Binder substitutions against 5-hydroxyisourate hydrolase

The target was 5-hydroxyisourate hydrolase: MTGISTHLLDVTSGKPIVGVRIELFDLDARPPVLVARAASNADGRNDAPMMSGDLARSGTFELRFHLGAYFTAPDALLDVVAVRFTVTDPAQHYHVPLLCTPWYASVYRGS

The starting minibinder was: SDLEGLTYAELFVKFQKLNAELIAFVMPYDRQAAERGKEARAKGIAPPGEPYYYDPEFDRKFYKTLRKFAKKFRPLLKAMAEAAARERAAAQ

The two are predicted to dock like this:
């Protein structure tokens, strides 16, 4: 299994984050090139892996999570969370969950 | 409460410990879903492009537990905001 997936969870409500725009950029390109886009679905996930199959390749990439439209609290800190990461083996699947509050986000490589 | 009188730094350590517990809970759930997806594709139950397969009862238990984490996070975040405000005022 190849490609990139995510899972967006709202830590303060215990619910998935729905309707957030997700962009994947190739940073080896100058300027960076948008290579995939998704929106978080009802489960807080992208519907299909990004950059999968024949599109899979090694390199430096950046996921951009547009949380500002979701967290509408007047004192919310986070607008766009950007996660720059490397794909060293494109035959692997890269799962990159994001656990969010309006003021804090955790990112890690999942399983 | 055991959060009363703690500094922002002490509360942040408690937050990071709880966040680590949350990650430790979420990570096996996604791994198990990936293994179920592998099995479902092999049996022809799920389409070839589907990376994960989630059991409705397993999902229900997962989100029930996730809401229990949220109940712990909310008072901690409130205490952190109050401590930060208190410490900013004292620094002026």
């Amino acid at each position: 299994m190849t490609g990139i997936s995510t899972h967006l969870l709202d830590v303060t409500s215990g619910k998935p984050i729905v309707g957030v725009r997700i962009e994947l950029f190739d940073l080896d390109a100058r300027p960076p090139v948008l290579v995939a886009r998704a929106a978080s679905n009802a489960d807080g996930r992208n519907d299909a892996p990004m950059m999968s199959g024949d599109l899979a390749r090694s390199g430096t990439f950046e996921l951009r999570f547009h949380l500002g439209a979701y967290f509408t609290a007047p004192d919310a800190l986070l607008d766009v969370v950007a996660v720059r990461f490397t794909v060293t083996d494109p035959a692997q699947h890269y799962h990159v969950p994001l656990l969010c509050t309006p003021w804090y986000a955790s990112v890690y490589r999942g399983s | 409460s055991d959060l009363e009188g703690l500094t922002y730094a002490e509360l942040f350590v408690k937050f990071q410990k709880l966040n680590a517990e949350l990650i430790a809970f979420v990570m096996p759930y996604d791994r198990q879903a990936a293994e179920r997806g592998k099995e479902a594709r092999a049996k022809g139950i799920a389409p070839p492009g589907e990376p994960y397969y989630y059991d409705p009862e397993f999902d229900r238990k997962f989100y029930k537990t996730l809401r229990k984490f949220a109940k712990k996070f909310r008072p901690l975040l409130k205490a952190m905001a109050e401590a930060a405000a208190r410490e900013r005022a004292a620094a002026q």

All structures and binding outcomes here were computed predictions, not laboratory measurements.

1. L22V and L66K changed two binder leucines: Leu22 on helix 1, which rested on target Val11 and Leu99, and Leu66 on helix 2, which met target Leu9 and Gly14. Modeling suggested that the binder lost much of its affinity. No reliable bound arrangement emerged, and the starting design remained the current lead. Shortening one side chain and charging the other probably disrupted hydrophobic packing, though their effects were not separated.

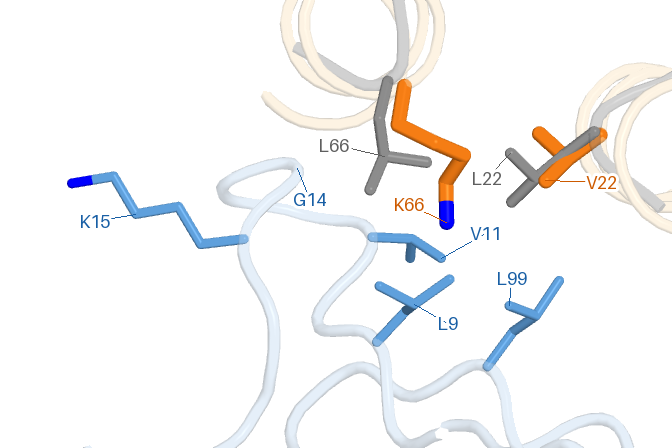
L22V and L66K, with old side chains in gray, new ones in orange, and target Leu9, Val11, Gly14, Lys15 and Leu99 in blue. Each close-up shows one of several predicted models, with close polar atoms joined by dashes; a bond that most other predictions lack is treated as absent in the text.

2. I23L replaced a helix 1 isoleucine that lay against target Tyr108. If tested, the variant was expected to come out ahead of the current lead. Leu23 kept that contact, while binder Arg31 lost touch with target Ser111. Leucine branches farther from the backbone and may have suited both the helix and the aromatic ring better. I23L was carried forward.

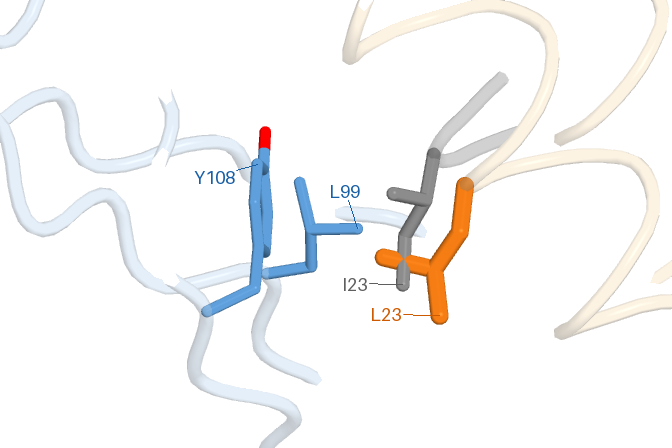
I23L beside target Leu99 and Tyr108.

3. N19H changed a helix 1 asparagine that hydrogen-bonded to target Ser106. Applied to this binder, it was predicted to be about neutral for binding. His19 preserved the bond, and binder Val26 gained contact with target Leu99. One polar side chain apparently stood in for another, and the current lead kept Asn19.

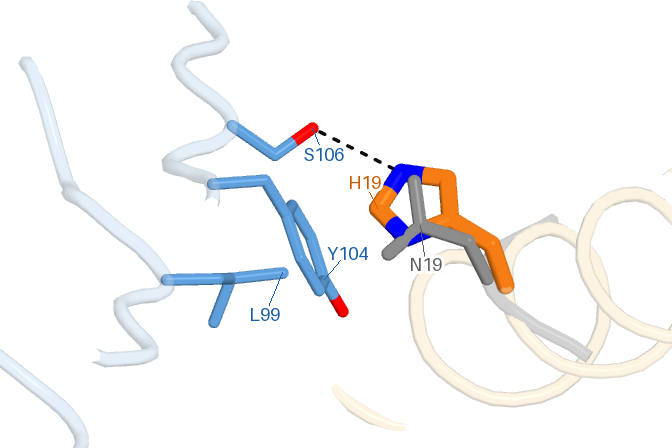
N19H with target Leu99, Tyr104 and Ser106.

4. G49T altered a binder loop glycine that only grazed target Met1 and Pro49. For predicted binding, the substitution was essentially neutral. Thr49 brushed Met1 alone, probably too lightly to matter, and was not retained.

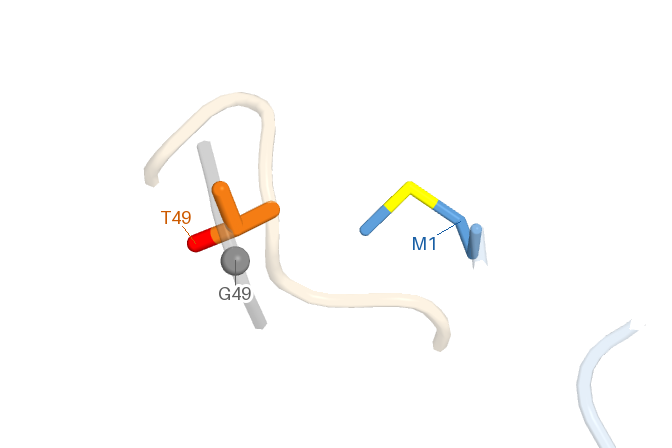
G49T near target Met1.

5. V26R replaced a helix 1 valine that sat against target Tyr108. For this variant, the modeled interface bound worse. Arg26 hydrogen-bonded to target His7 and Tyr108 and packed against both, as well as Leu9. The added contacts perhaps failed to repay the cost of fitting in a bulky, charged group and stripping away its water. Val26 stayed.

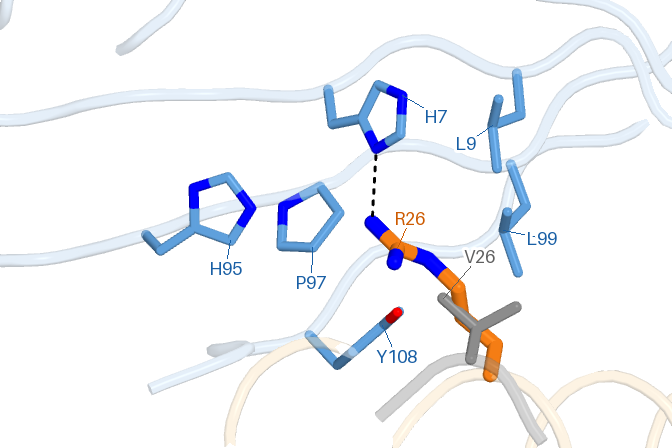
V26R among target His7, Leu9, Leu99 and Tyr108.

6. D30L removed a helix 1 aspartate that touched target His95 and Gly110 and hydrogen-bonded to Tyr108. The predicted effect was a far looser hold, with no dependable placement of the binder. A leucine side chain cannot form hydrogen bonds, which likely made it a poor match for this polar patch. Asp30 was kept.

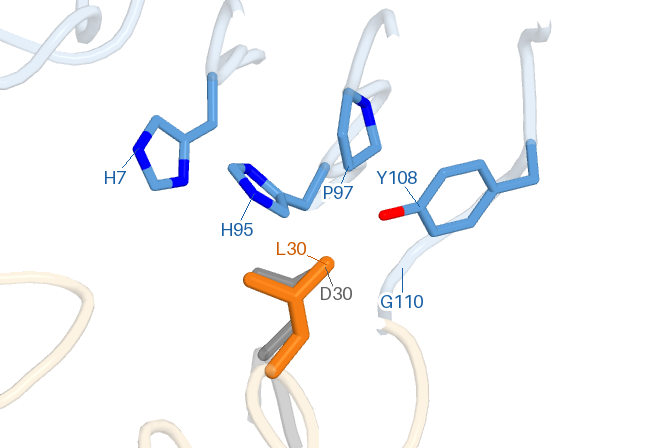
D30L with target His95, Tyr108 and Gly110.

7. R41H changed a helix 1 arginine that leaned on target Met1. Modeling suggested that the binder retained roughly the same affinity. His41 scarcely reached Met1, so that contact seemed to contribute little. The current lead was unchanged.

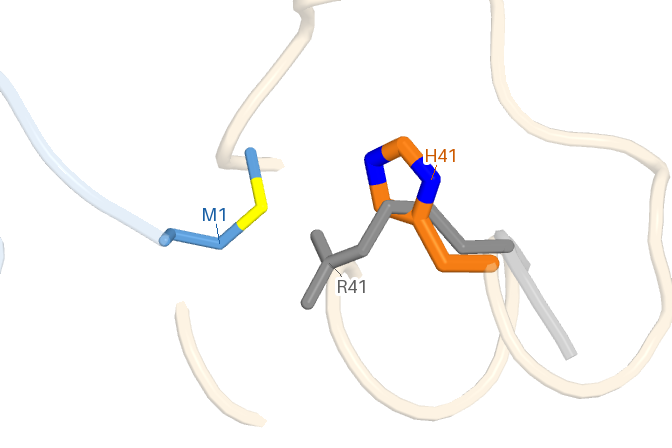
R41H near target Met1.

8. R67K and A70L altered helix 2, where binder Arg67 touched target Gly14 and binder Ala70 lay against target Thr12 and Ser13. If tested, the pair was expected to fall far behind the current lead. The complex could not be modeled with confidence. Leucine may have been too large where alanine closely approached the target loop, although losing arginine could also have mattered. Neither substitution was kept.

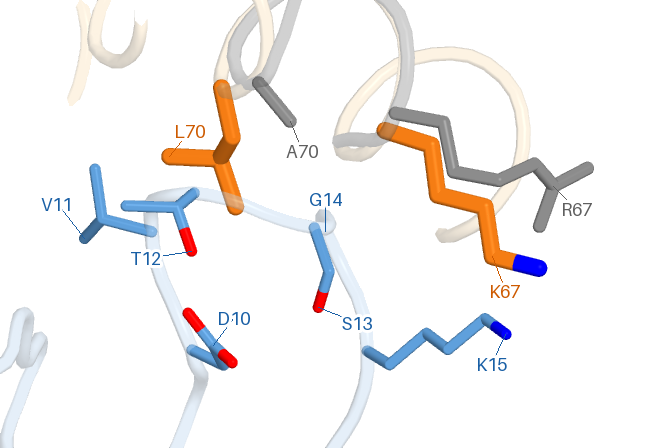
R67K and A70L along the target stretch from Asp10 to Lys15.

9. P28D replaced a helix 1 proline that had no consistent contact with the target. In this binder, it was predicted to benefit binding. Asp28 made no lasting contact either, but others shifted. Binder Val26 gained target Leu99, binder Ala34 gained target Ser111, and binder Tyr52 traded target His93 and Ser111 for Arg45, while binder Asp30 left target His95. Proline lacks the backbone hydrogen needed for helical bonding, so its removal plausibly let the helix settle better. P28D joined I23L in the current lead.

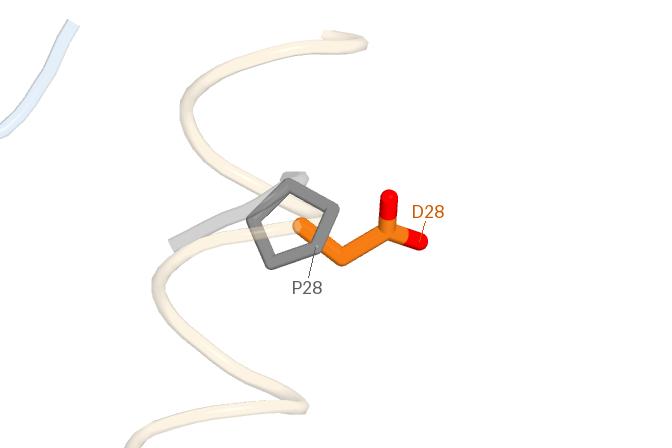
P28D, with no target residue near enough to be drawn.

10. M27K changed a helix 1 methionine that packed against target Tyr108. For binding to the target, it was computed to be about neutral. Lys27 still met the ring, presumably through the hydrocarbon part of its side chain. At target Tyr104, binder Leu77 gained a contact and binder Asn19 lost a hydrogen bond. Met27 remained.

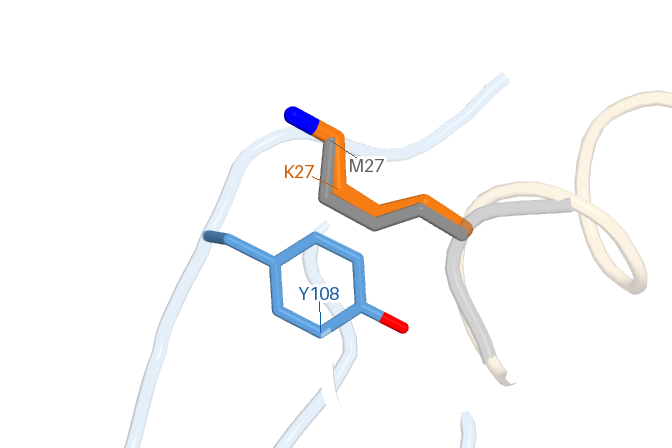
M27K beside target Tyr108.

11. L23Y replaced the helix 1 leucine that rested on target Tyr108. For this variant, the interface was predicted to bind worse. Tyr23 still touched Tyr108, and binder Val26 now did too, so the contacts did not explain the decline. Together with trial 2, this suggested that the site preferred leucine's shape to either branching near the backbone or a large ring. Leu23 stayed.

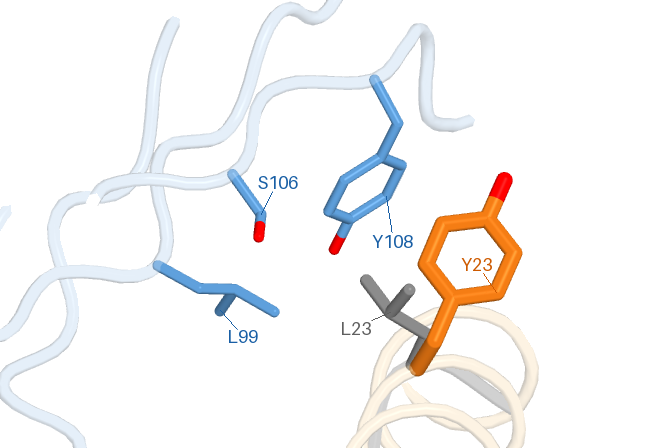
L23Y with target Leu99, Ser106 and Tyr108.

12. M27F and Y52D changed binder Met27, which met target Tyr108, and the binder's loop residue Tyr52, which lay against target Arg45. The computed effect was a much looser hold. Phe27 kept the Tyr108 contact, and Asp52 formed a salt bridge with Arg45. That charge pair may have been a poor exchange for tyrosine's broad packing surface, or the rigid phenylalanine may have fitted badly. The trial could not tell these apart, and both were dropped.

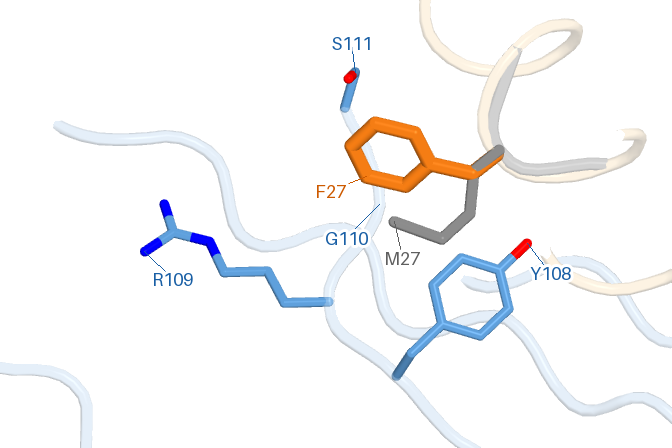
M27F with target Tyr108, Arg109, Gly110 and Ser111.

13. N19H and L66M changed binder Asn19, then hydrogen-bonded to target Tyr104, and binder Leu66, which touched target Leu9 and Gly14. Modeling suggested that the binder gained affinity. His19 bonded to target Ser106, and Met66 kept leucine's partners. Binder Val26 gained target Tyr108, binder Asp30 exchanged its Tyr108 bond for packing on target Gly110 and Ser111, and binder Leu77 left target Thr101. N19H alone had been neutral in an earlier design, hinting that flexible methionine fitted better, but L66M was never tried alone. Both were carried forward.

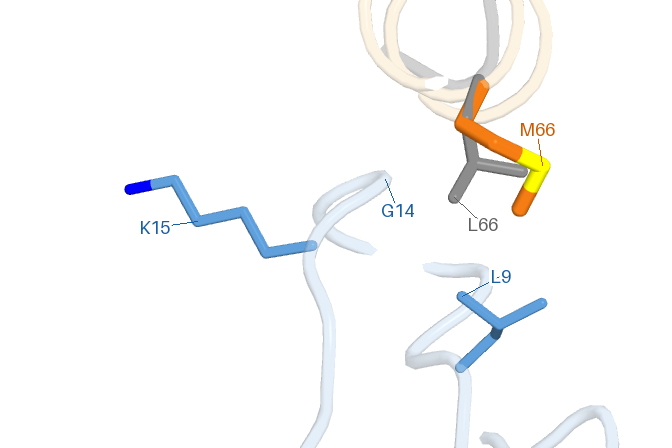
L66M with target Leu9, Gly14 and Lys15.

14. V26L enlarged the helix 1 valine that now contacted target Leu99 and Tyr108. If tested, it was expected to trail the current lead. Leu26 kept both partners, but binder Ala70 lost contact with target Thr12. As with arginine, extra bulk may have disturbed how the binder sat, even without a charge. Val26 was retained.

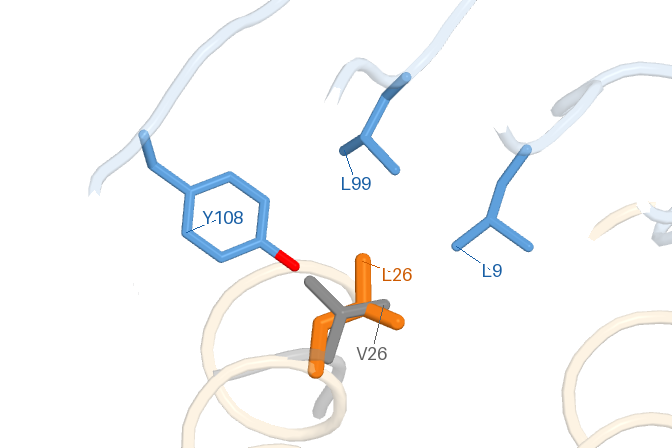
V26L among target Leu9, Leu99 and Tyr108.

15. A46L and D59E changed Ala46, a binder loop residue with no persistent target contact, and Asp59 on helix 2, which sat near the like charge of target Asp43. Applied together, they were predicted to be roughly neutral for binding. Neither new side chain engaged the target consistently. Binder Tyr52 gained a hydrogen bond to target Arg45, while binder Tyr63 gained contact with target Lys15 and lost a bond to Asp43. Gains and losses may have balanced, and the pair was not adopted.

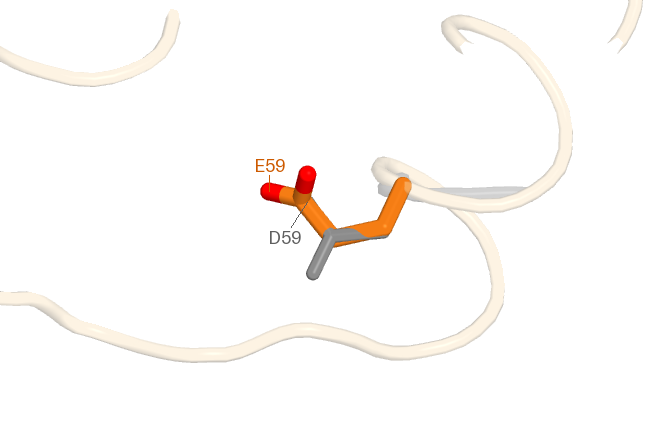
D59E, with no target residue within drawing range.

16. V26L and M66R changed binder Val26, against target Leu99 and Tyr108, and binder Met66, against target Leu9 and Gly14. For predicted binding, the pair was strongly detrimental. Leu26 touched target Leu9 and Leu99, while Arg66 kept methionine's partners and bonded to the Gly14 backbone. Among other shifts, binder His19 gained target Tyr104, but binder Leu22 left target Leu99 and binder Tyr29 lost its bond to target Arg45. The drop exceeded that of V26L alone, implicating arginine, probably because its charge lay beside hydrophobic Leu9. Neither was kept.

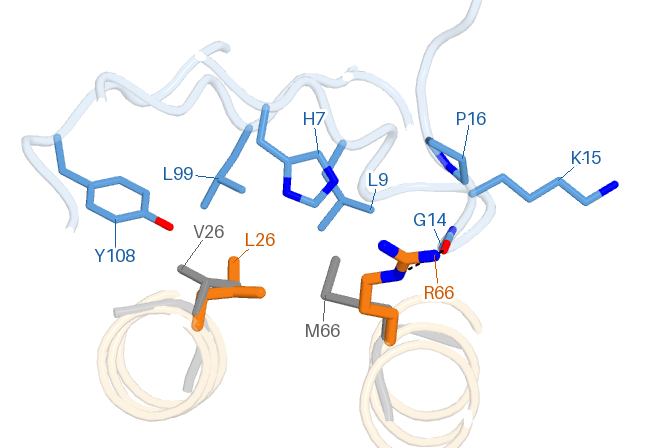
V26L and M66R with target Leu9, Gly14, Leu99 and Tyr108.

The best design overall came from trial 13 and carried N19H, I23L, P28D and L66M. Its interface was confidently modeled, and its predicted binding was far better than that of the starting design.

Its sequence was: SDLEGLTYAELFVKFQKLHAELLAFVMDYDRQAAERGKEARAKGIAPPGEPYYYDPEFDRKFYKTMRKFAKKFRPLLKAMAEAAARERAAAQ

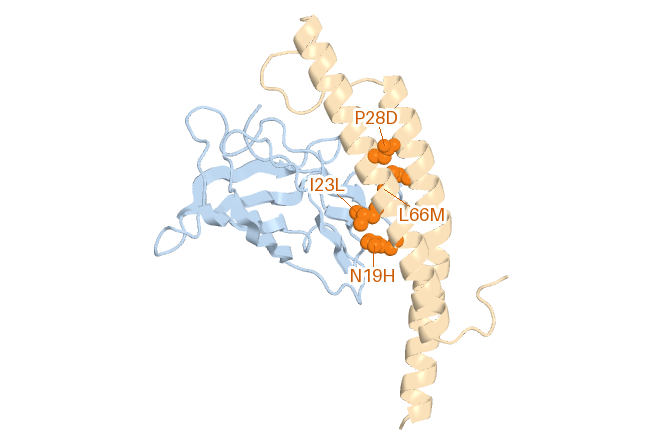
The final complex, with the target in pale blue, the binder in pale orange, and side chains differing from the start as orange spheres.

The predictions favored a closely fitted hydrophobic face across both binder helices. On helix 1, Leu22, Leu23, Val26 and Met27 covered target Val11, Leu99 and Tyr108, with leucine preferred at 23, compact valine at 26, and lysine tolerated at 27. On helix 2, Phe62, Tyr63 and Met66 gathered around target Leu9, while small Ala70 approached target Thr12 and Ser13. Polar groups accompanied this face: histidine or asparagine at binder position 19 for hydrogen bonding, and aspartate rather than leucine at 30. In the binder loop, Tyr52 packed against target Arg45.

The predictions disfavored proline at binder position 28, tyrosine at 23 and larger side chains at 26. Less certainly, because the substitutions came in pairs, they argued against positive charge at 66, shrinking 22, enlarging 70, and combining Phe27 with Asp52. Overall, they favored a regular helix and well-matched side-chain shape over additional hydrogen bonds or salt bridges.